The starting design is an antibody Fv that sits against strands and loops of its target, a head decoration protein.

Target: MGYLNDRILDLGLTVLTTEANRLDICHTEPATYAQATGTYSLGHKAGLSVGAPAARTPSGRKVTVAAFEDGTVTGTSTSSATDAEFWAITDTVNSRLLAAGPLTTAQYMTADNTFRIAAFDIWLAGLDG

Starting design: VH: QVQLQESGPGLVKPSETLSLTCTVSGFSINNHFYHWVRQAPGKGLEWLGVIDELGWAEYNTPFTSRLTISVDTSKNQFSLKLSSVTAADTAVYYCARSDSGALEHWGQGTLVTVSS VL: EIVLTQSPDFQSVTPKEKVTITCRASQSIESYLHWYQQKPDQSPKLLIKHATTLQSGIPSRFSGSGSGTDFTLTINSLEAEDAATYYCQQSFVEPYTFGQGTKLEIK

The two are predicted to dock like this:
Amino acid sequence: MGYLNDRILDLGLTVLTTEANRLDICHTEPATYAQATGTYSLGHKAGLSVGAPAARTPSGRKVTVAAFEDGTVTGTSTSSATDAEFWAITDTVNSRLLAAGPLTTAQYMTADNTFRIAAFDIWLAGLDG
Amino acid sequence: QVQLQESGPGLVKPSETLSLTCTVSGFSINNHFYHWVRQAPGKGLEWLGVIDELGWAEYNTPFTSRLTISVDTSKNQFSLKLSSVTAADTAVYYCARSDSGALEHWGQGTLVTVSS
Amino acid sequence: EIVLTQSPDFQSVTPKEKVTITCRASQSIESYLHWYQQKPDQSPKLLIKHATTLQSGIPSRFSGSGSGTDFTLTINSLEAEDAATYYCQQSFVEPYTFGQGTKLEIK
């Protein structure tokens, strides 16, 4: 019982579509841009594609982060890409952390110098319930 | 060694659907990205789209309404369907496997002619 | 969408000379740029991956350089077998795009 126009959610999601341009894999969940792209980063993909807002089943709106196979592994002196537990998406033009979340084993694969992420969704629910 | 081979009809009538299959041999299709690229006679290379073994696909913008790429991992194959073809779709069609974004392995290509 | 513009479109070249082909991207693609050779009636063949990495089995007279928006393929001493069309391709973001091609012929 209520109404929330898709435009409300889509304008928010369009920030990801238009501004998101980098993904990092991190050993610790970042709370800042510097943590995401530096201190906690084990690797990154500099050219990130995020699709336009679309309907999510069963409800709400989403964007899809495109799959990629050419993430660059960097690691640290004490951690390797296999220690990654989080992904982080940033806007490098404005030095802004946009989103972060847990990596799942179904979406993440590493090789010696590269990493791969399967496509995944970021979504916003509508009204509560 | 990895080998890719395109197969399908070489002649398709206007308005019908162009359908091609790429068979991967010498290696499992899993954990790789696969692409379709075409080249009209005397023209350059045109990227059509990509698919992974999980079925995630992405298409070049002009083709989003007419192109479907699919994968059958049990047959080590992926396929292309391009609907509502015209003479402009006459081209050599290539399948390819990428590694880190570079198209390292190419099929030999198959010419598809759209003609009455 | 990222546009790749190659120069020149066509070049007729004397054997043993140095050939330079350029590729300019409409925005920075860092080093996500690859070079291909295509001979008549053949599939494209990967020469250079990620701007500078020469692929196994490719003659050392081929090299690549550049990053960001400006990239160069160099053939240091042209051989007759190098007559072909050359393409650049970016994988920075989807859709992947190719340059329009550079055709090399032997004088």
């Amino acid at each position: 019982m209520g109404y929330l126009n898709d435009r409300i959610l889509d304008l928010g999601l369009t920030v990801l579509t238009t501004e998101a341009n980098r993904l990092d894999i991190c050993h610790t969940e970042p709370a800042t841009y510097a943590q995401a792209t530096g201190t906690y980063s084990l690797g990154h993909k500099a050219g990130l594609s995020v699709g336009a807002p679309a309907a999510r089943t069963p409800s709400g709106r989403k964007v899809t982060v495109a799959a990629f196979e050419d993430g660059t592994v960097t690691g640290t002196s004490t951690s390797s890409a296999t220690d990654a537990e989080f992904w982080a998406i940033t806007d490098t033009v404005n030095s802004r952390l946009l989103a972060a979340g847990p990596l799942t084993t179904a979406q993440y694969m590493t090789a010696d110098n590269t990493f791969r992420i399967a496509a995944f969704d970021i979504w916003l629910a509508g009204l509560d319930g | 060694q990895v080998q890719l081979q395109e197969s399908g009809p070489g002649l398709v009538k206007p308005s019908e659907t162009l359908s091609l299959t790429c068979t991967v041999s010498g290696f499992s299709i899993n954990n790789h990205f696969y692409h379709w690229v075409r080249q009209a006679p005397g023209k350059g290379l045109e990227w059509l789209g990509v698919i992974d073994e999980l079925g995630w696909a992405e298409y070049n913008t002009p083709f989003t309404s007419r192109l479907t790429i699919s994968v059958d991992t049990s047959k080590n194959q992926f396929s292309l369907k391009l609907s509502s073809v015209t003479a402009a779709d006459t081209a050599v069609y290539y399948c390819a496997r990428s590694d880190s974004g570079a198209l390292e392995h190419w099929g030999q290509g198959t010419l598809v002619t759209v003609s009455s | 969408e990222i546009v790749l513009t190659q120069s020149p479109d066509f070049q007729s070249v004397t054997p043993k000379e140095k050939v330079t082909i350029t590729c300019r991207a409409s925005q920075s693609i860092e080093s996500y740029l690859h070079w291909y050779q295509q001979k008549p009636d053949q599939s494209p063949k990967l020469l250079i991956k990620h701007a500078t990495t020469l692929q196994s089995g490719i003659p050392s007279r081929f090299s690549g350089s550049g990053s960001g928006t400006d990239f160069t393929l160099t053939i240091n001493s042209l051989e007759a077998e190098d007559a072909a069309t050359y393409y650049c391709q970016q994988s920075f973001v989807e859709p992947y795009t190719f340059g329009q091609g550079t055709k090399l012929e032997i004088k």

H: and L: mark the binder's heavy and light chains, target residues carry no prefix, and numbering is sequential along each chain. All structures and outcomes here are computed, not measured.

H:Phe33 and H:Trp56 rest on the target around Ala67, while H:Asp52 and H:Glu53 form salt bridges with Arg116. CDR-H3 hydrogen-bonds to Glu69, L:Tyr32 lies against Asp70, and CDR-L3 follows the stretch from Lys45 to Ser49.

## L:V93T

Problem: L:Val93, in CDR-L3, rests against Gly47. Would the L:V93T variant be a stronger or a weaker candidate for binding?

Solution: Stronger, the prediction suggests, and it becomes the running best. Threonine keeps the packing and hydrogen-bonds to the Gly47 backbone, so adding a hydroxyl without extra bulk probably helps. Nearby, L:Ser91 gains a backbone hydrogen bond to Lys45, while L:Glu94 loses one to Ser49.

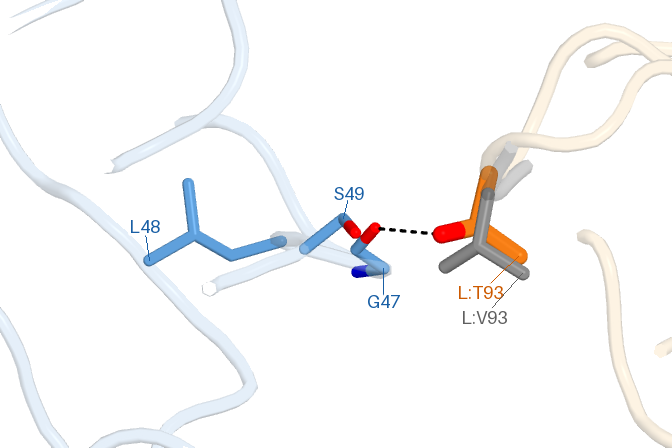
L:V93T beside Gly47, Leu48 and Ser49, with the old side chain gray, the new one orange and target residues blue. Here and below, any dashes link polar atoms that lie close in one sampled model; only those that persist from model to model count as bonds in the text.

## L:E30Y

Problem: L:Glu30, in CDR-L1, only grazes Ala46. Might the L:E30Y variant be expected to bind more poorly?

Solution: Yes, far poorer binding is expected, and the substitution is dropped. No reliable pose emerges, and the slight original contact does not explain the loss.

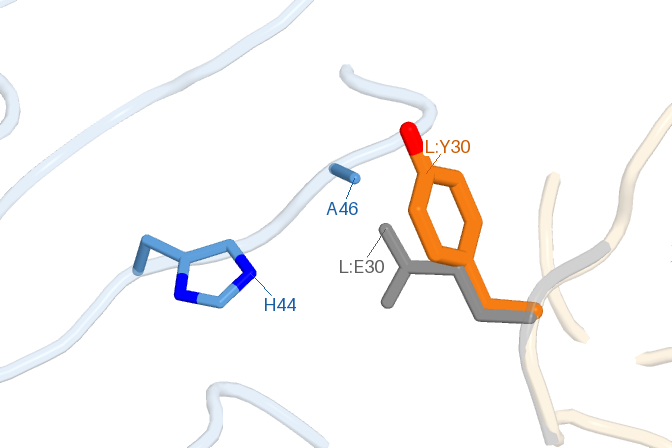
L:E30Y near His44 and Ala46, overlaid on the earlier pose.

## H:E53D and H:E58D

Problem: In the running best, neither H:Glu53 nor H:Glu58, both in CDR-H2, touches the target steadily. Is the variant with H:E53D and H:E58D predicted to bind worse?

Solution: No, it is predicted to bind better, and both substitutions carry forward. H:Asp53 forms a salt bridge with Arg116, while H:Asp58 makes no lasting contact. The shorter acid may meet the arginine more readily, though neither substitution is tested alone.

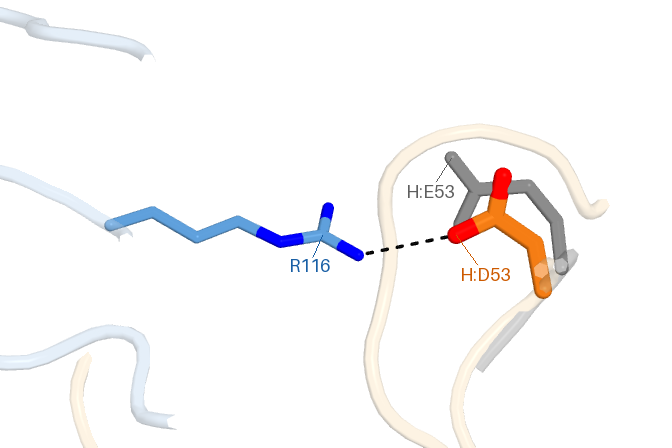
H:E53D beside Arg116.

## H:S98R and L:Y32G

Problem: H:Ser98, in CDR-H3, hydrogen-bonds to Glu69. L:Tyr32, in CDR-L1, lies against Asp70 and hydrogen-bonds to its backbone and to Thr72. Would H:S98R with L:Y32G make a stronger or a weaker candidate?

Solution: Much weaker, by prediction, so neither is kept. The variant cannot be placed with confidence. Losing the tyrosine ring, crowding the serine's site with arginine, or both could be responsible.

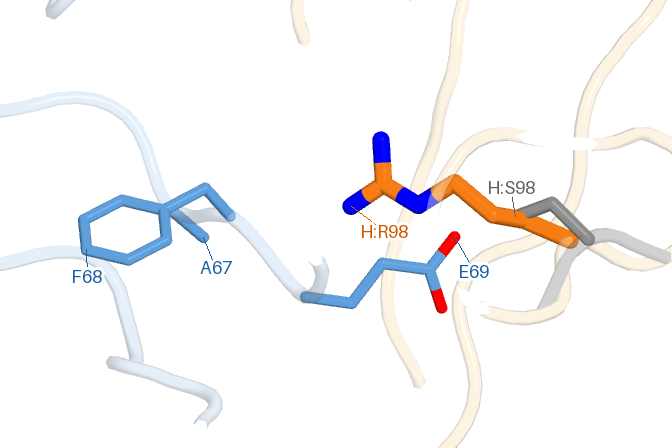
H:S98R near Ala67, Phe68 and Glu69, overlaid on the earlier pose.

## H:A57P and L:Y32D

Problem: H:Ala57, in CDR-H2, has no stable target contact, whereas L:Tyr32 engages Asp70 and Thr72. Might H:A57P with L:Y32D be expected to weaken binding?

Solution: Yes, much poorer binding is expected, and the running best stands. The pose is uncertain, but the new aspartate might repel Asp70, and proline might distort its own loop.

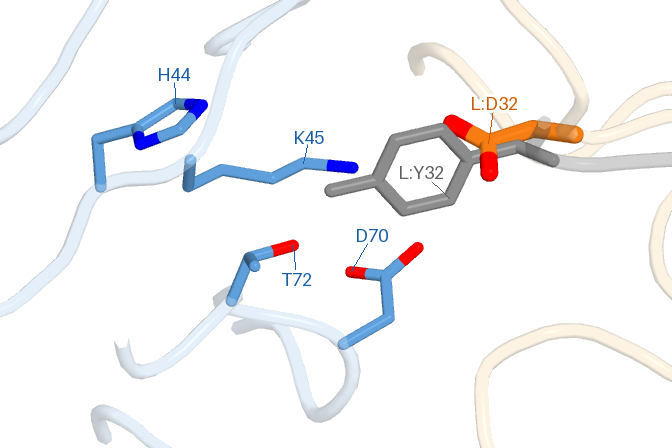
L:Y32D with His44, Lys45, Asp70 and Thr72.

## H:F33D and H:D99M

Problem: H:Phe33, in CDR-H1, nestles against Ala67, Phe68, Glu69 and Arg116. H:Asp99, in CDR-H3, sits near the similarly charged Glu69. Is the variant with H:F33D and H:D99M predicted to bind worse than the running best?

Solution: Yes, far worse in the prediction, and it is set aside without a dependable pose. Lost aromatic packing may outweigh any relief of charge repulsion, although the effects cannot be separated here.

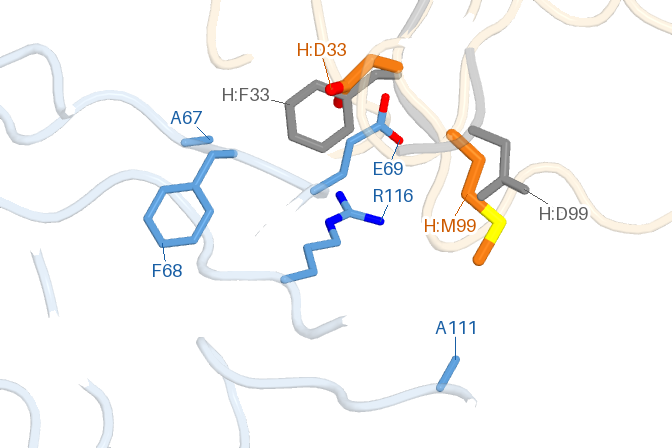
H:F33D and H:D99M near Ala67, Phe68, Glu69 and Arg116, overlaid on the earlier pose.

## L:E94Y

Problem: L:Glu94, in CDR-L3, now just brushes Ser49 and Ala66. Would the L:E94Y variant be a stronger or a weaker candidate?

Solution: Stronger, as modelled, and it becomes the running best. Tyrosine lies against Ala66 and hydrogen-bonds to the Ala67 backbone. A ring tipped with a hydroxyl seems to suit this patch of small side chains and accessible backbone.

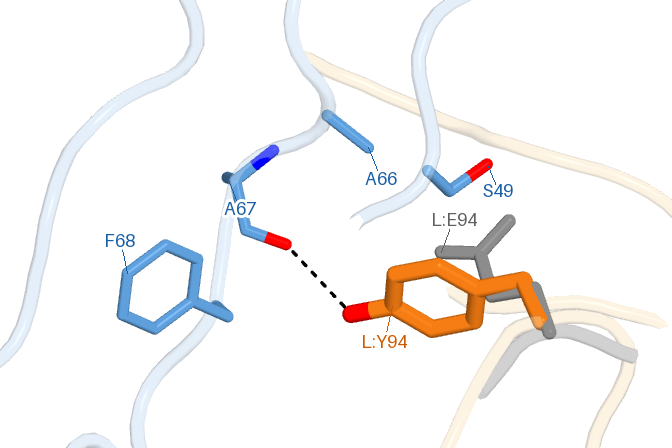
L:E94Y beside Ser49, Ala66, Ala67 and Phe68.

## H:F33R and H:W56L

Problem: H:Phe33 contacts Ala67 through Glu69 and Arg116, while H:Trp56, in CDR-H2, covers Ala66, Ala67 and Ala119. Might the variant with H:F33R and H:W56L be expected to bind more poorly?

Solution: Yes, a large loss is expected, and both are discarded. No trustworthy pose results. Removing both aromatic side chains probably costs packing, and the new arginine may also repel Arg116.

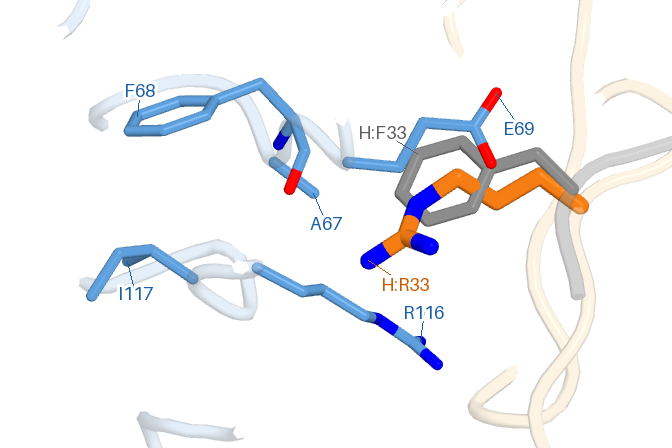
H:F33R near Ala67, Phe68, Glu69 and Arg116, overlaid on the earlier pose.

## H:F33E and L:S91A

Problem: H:Phe33 sits against the Ala67 to Glu69 stretch, and L:Ser91, in CDR-L3, has a backbone hydrogen bond with Lys45. Is predicted binding worse with H:F33E and L:S91A?

Solution: Yes, it is computed to be far worse, so the running best stays. The binder's placement is unresolved. Putting an acid in place of the ring beside Glu69 is a plausible cause, but this pair does not isolate it.

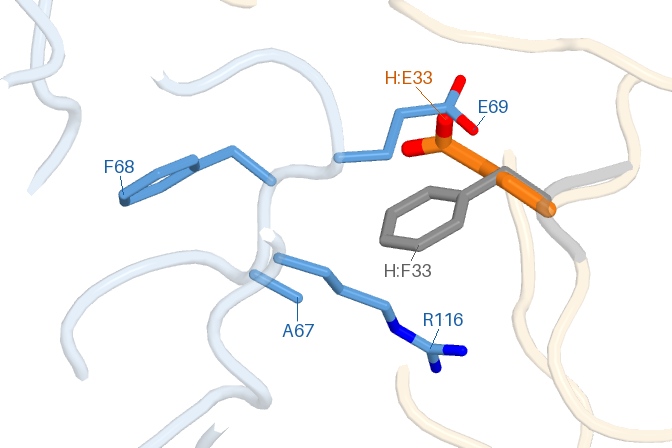
H:F33E near Ala67, Phe68, Glu69 and Arg116, overlaid on the earlier pose.

## L:Y94A

Problem: L:Tyr94 touches Ala66 and bonds to the Ala67 backbone. Would the L:Y94A variant be a stronger or a weaker candidate?

Solution: Far weaker, the prediction indicates, so tyrosine stays. Alanine holds no steady contact and the pose shifts, suggesting that tyrosine's reach helps anchor the binder.

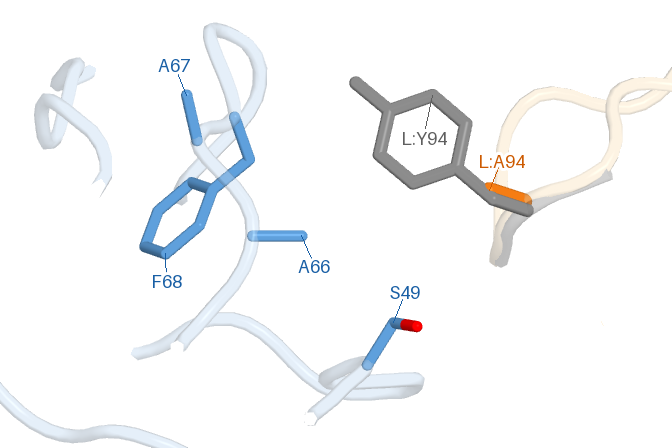
L:Y94A with Ser49, Ala66, Ala67 and Phe68.

## H:D99Q

Problem: H:Asp99 places its negative charge near Glu69. Might the H:D99Q variant be expected to bind more poorly?

Solution: No; predicted binding is similar, and the running best is unchanged. Glutamine removes the charge and only skims Glu69, so the apparent repulsion probably costs little.

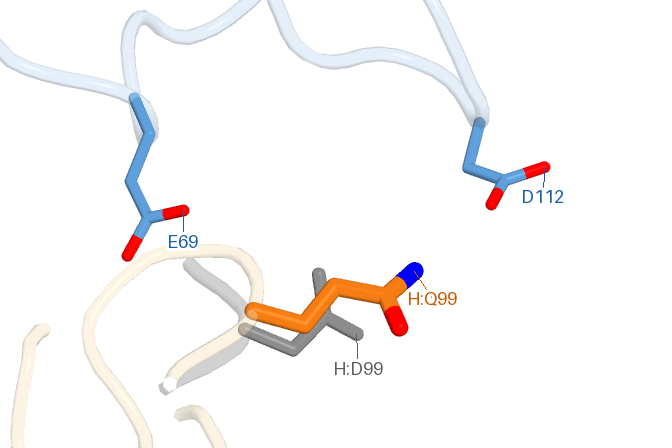
H:D99Q with Glu69 and Asp112.

## H:S98I

Problem: H:Ser98 hydrogen-bonds to Glu69. Is the H:S98I variant predicted to bind worse than the running best?

Solution: Yes, it is modelled as far worse, and serine stays. Isoleucine presses against Glu69 without that bond. Also lost are the backbone hydrogen bond from H:Gly101 to Glu69 and the bonds from L:Tyr32 to Asp70 and Thr72. Nonpolar bulk here appears to disrupt a wider polar network.

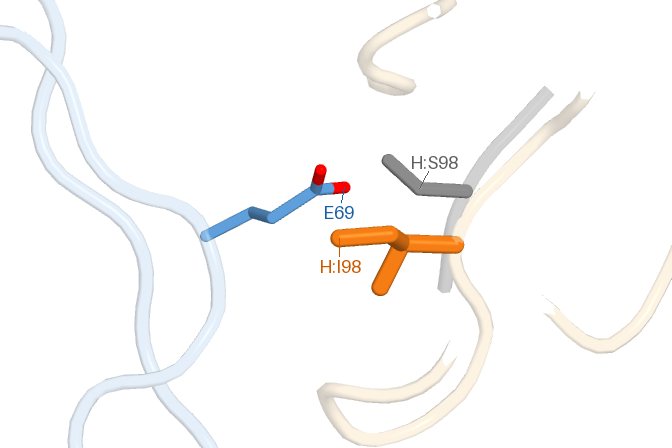
H:S98I beside Glu69.

## H:D99G

Problem: H:Asp99 still lies close to Glu69. Would the H:D99G variant be a stronger or a weaker candidate?

Solution: Neither; it is predicted to be equivalent and is not adopted. Glycine, like glutamine, scarcely meets Glu69, suggesting that this side chain contributes little.

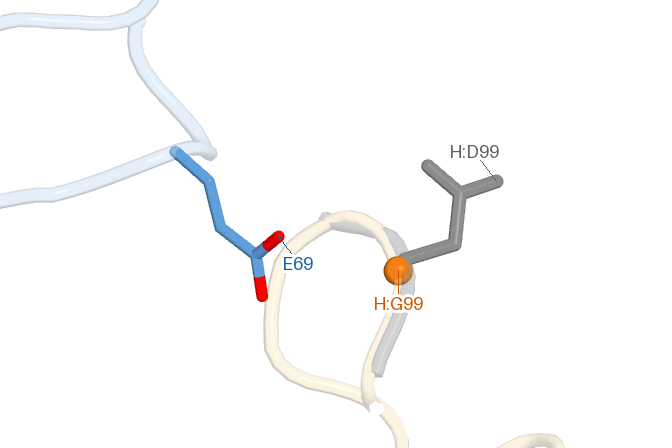
H:D99G beside Glu69.

## L:S91I

Problem: L:Ser91 shares a backbone hydrogen bond with Lys45. Might the L:S91I variant be expected to bind more poorly?

Solution: No; similar binding is expected, and serine is retained. Isoleucine makes only glancing contact with Lys45 and Asp70. L:Tyr32 loses its packing and hydrogen bond with Asp70, while L:Thr93 gains a hydrogen bond to Ser49, which may compensate.

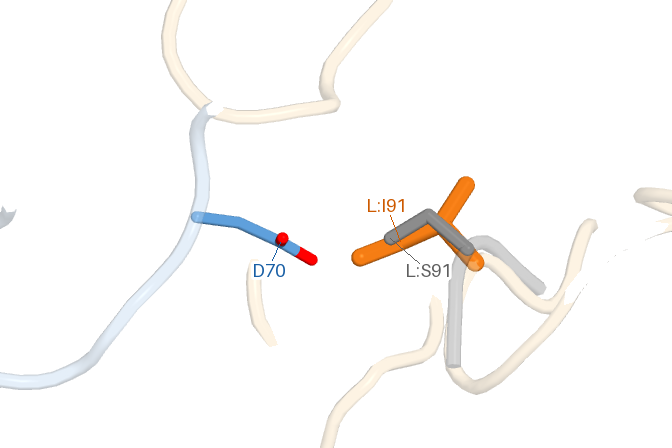
L:S91I beside Asp70.

## The overall best

The best design carries H:E53D, H:E58D, L:V93T and L:E94Y. It is predicted to bind far better than the start, with a confidently modelled interface.

Final design: VH: QVQLQESGPGLVKPSETLSLTCTVSGFSINNHFYHWVRQAPGKGLEWLGVIDDLGWADYNTPFTSRLTISVDTSKNQFSLKLSSVTAADTAVYYCARSDSGALEHWGQGTLVTVSS VL: EIVLTQSPDFQSVTPKEKVTITCRASQSIESYLHWYQQKPDQSPKLLIKHATTLQSGIPSRFSGSGSGTDFTLTINSLEAEDAATYYCQQSFTYPYTFGQGTKLEIK

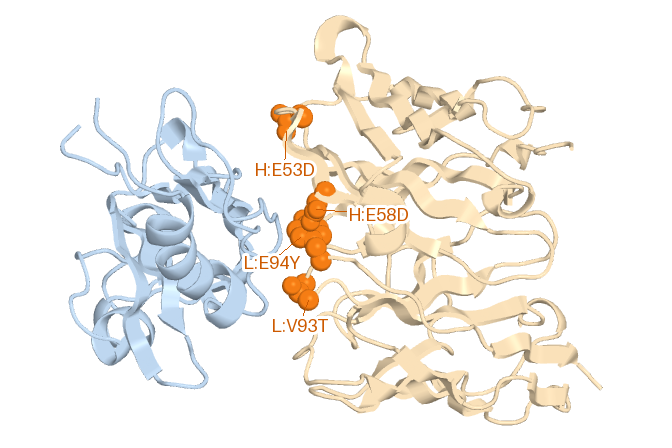
The final complex, with the target pale blue, the binder pale orange and side chains that differ from the start as orange spheres.

The predictions favor aromatic side chains around Ala66 to Phe68, supplied by H:Phe33, H:Trp56 and L:Tyr94, along with L:Tyr32 against Asp70 and Thr72. Of these, only L:Tyr94 is tested alone. They also favor small hydroxyl residues, H:Ser98 at Glu69 and L:Thr93 at Gly47, and the short acids H:Asp52 and H:Asp53 facing Arg116.

H:Asp99 and L:Ser91 tolerate the single substitutions tried, without predicted gain. The predictions argue against bulk at H:Ser98, tyrosine at L:Glu30 and trimming L:Tyr94 to alanine. Less directly, the paired substitutions caution against placing a charge at H:Phe33 or giving up the rings of H:Trp56 and L:Tyr32.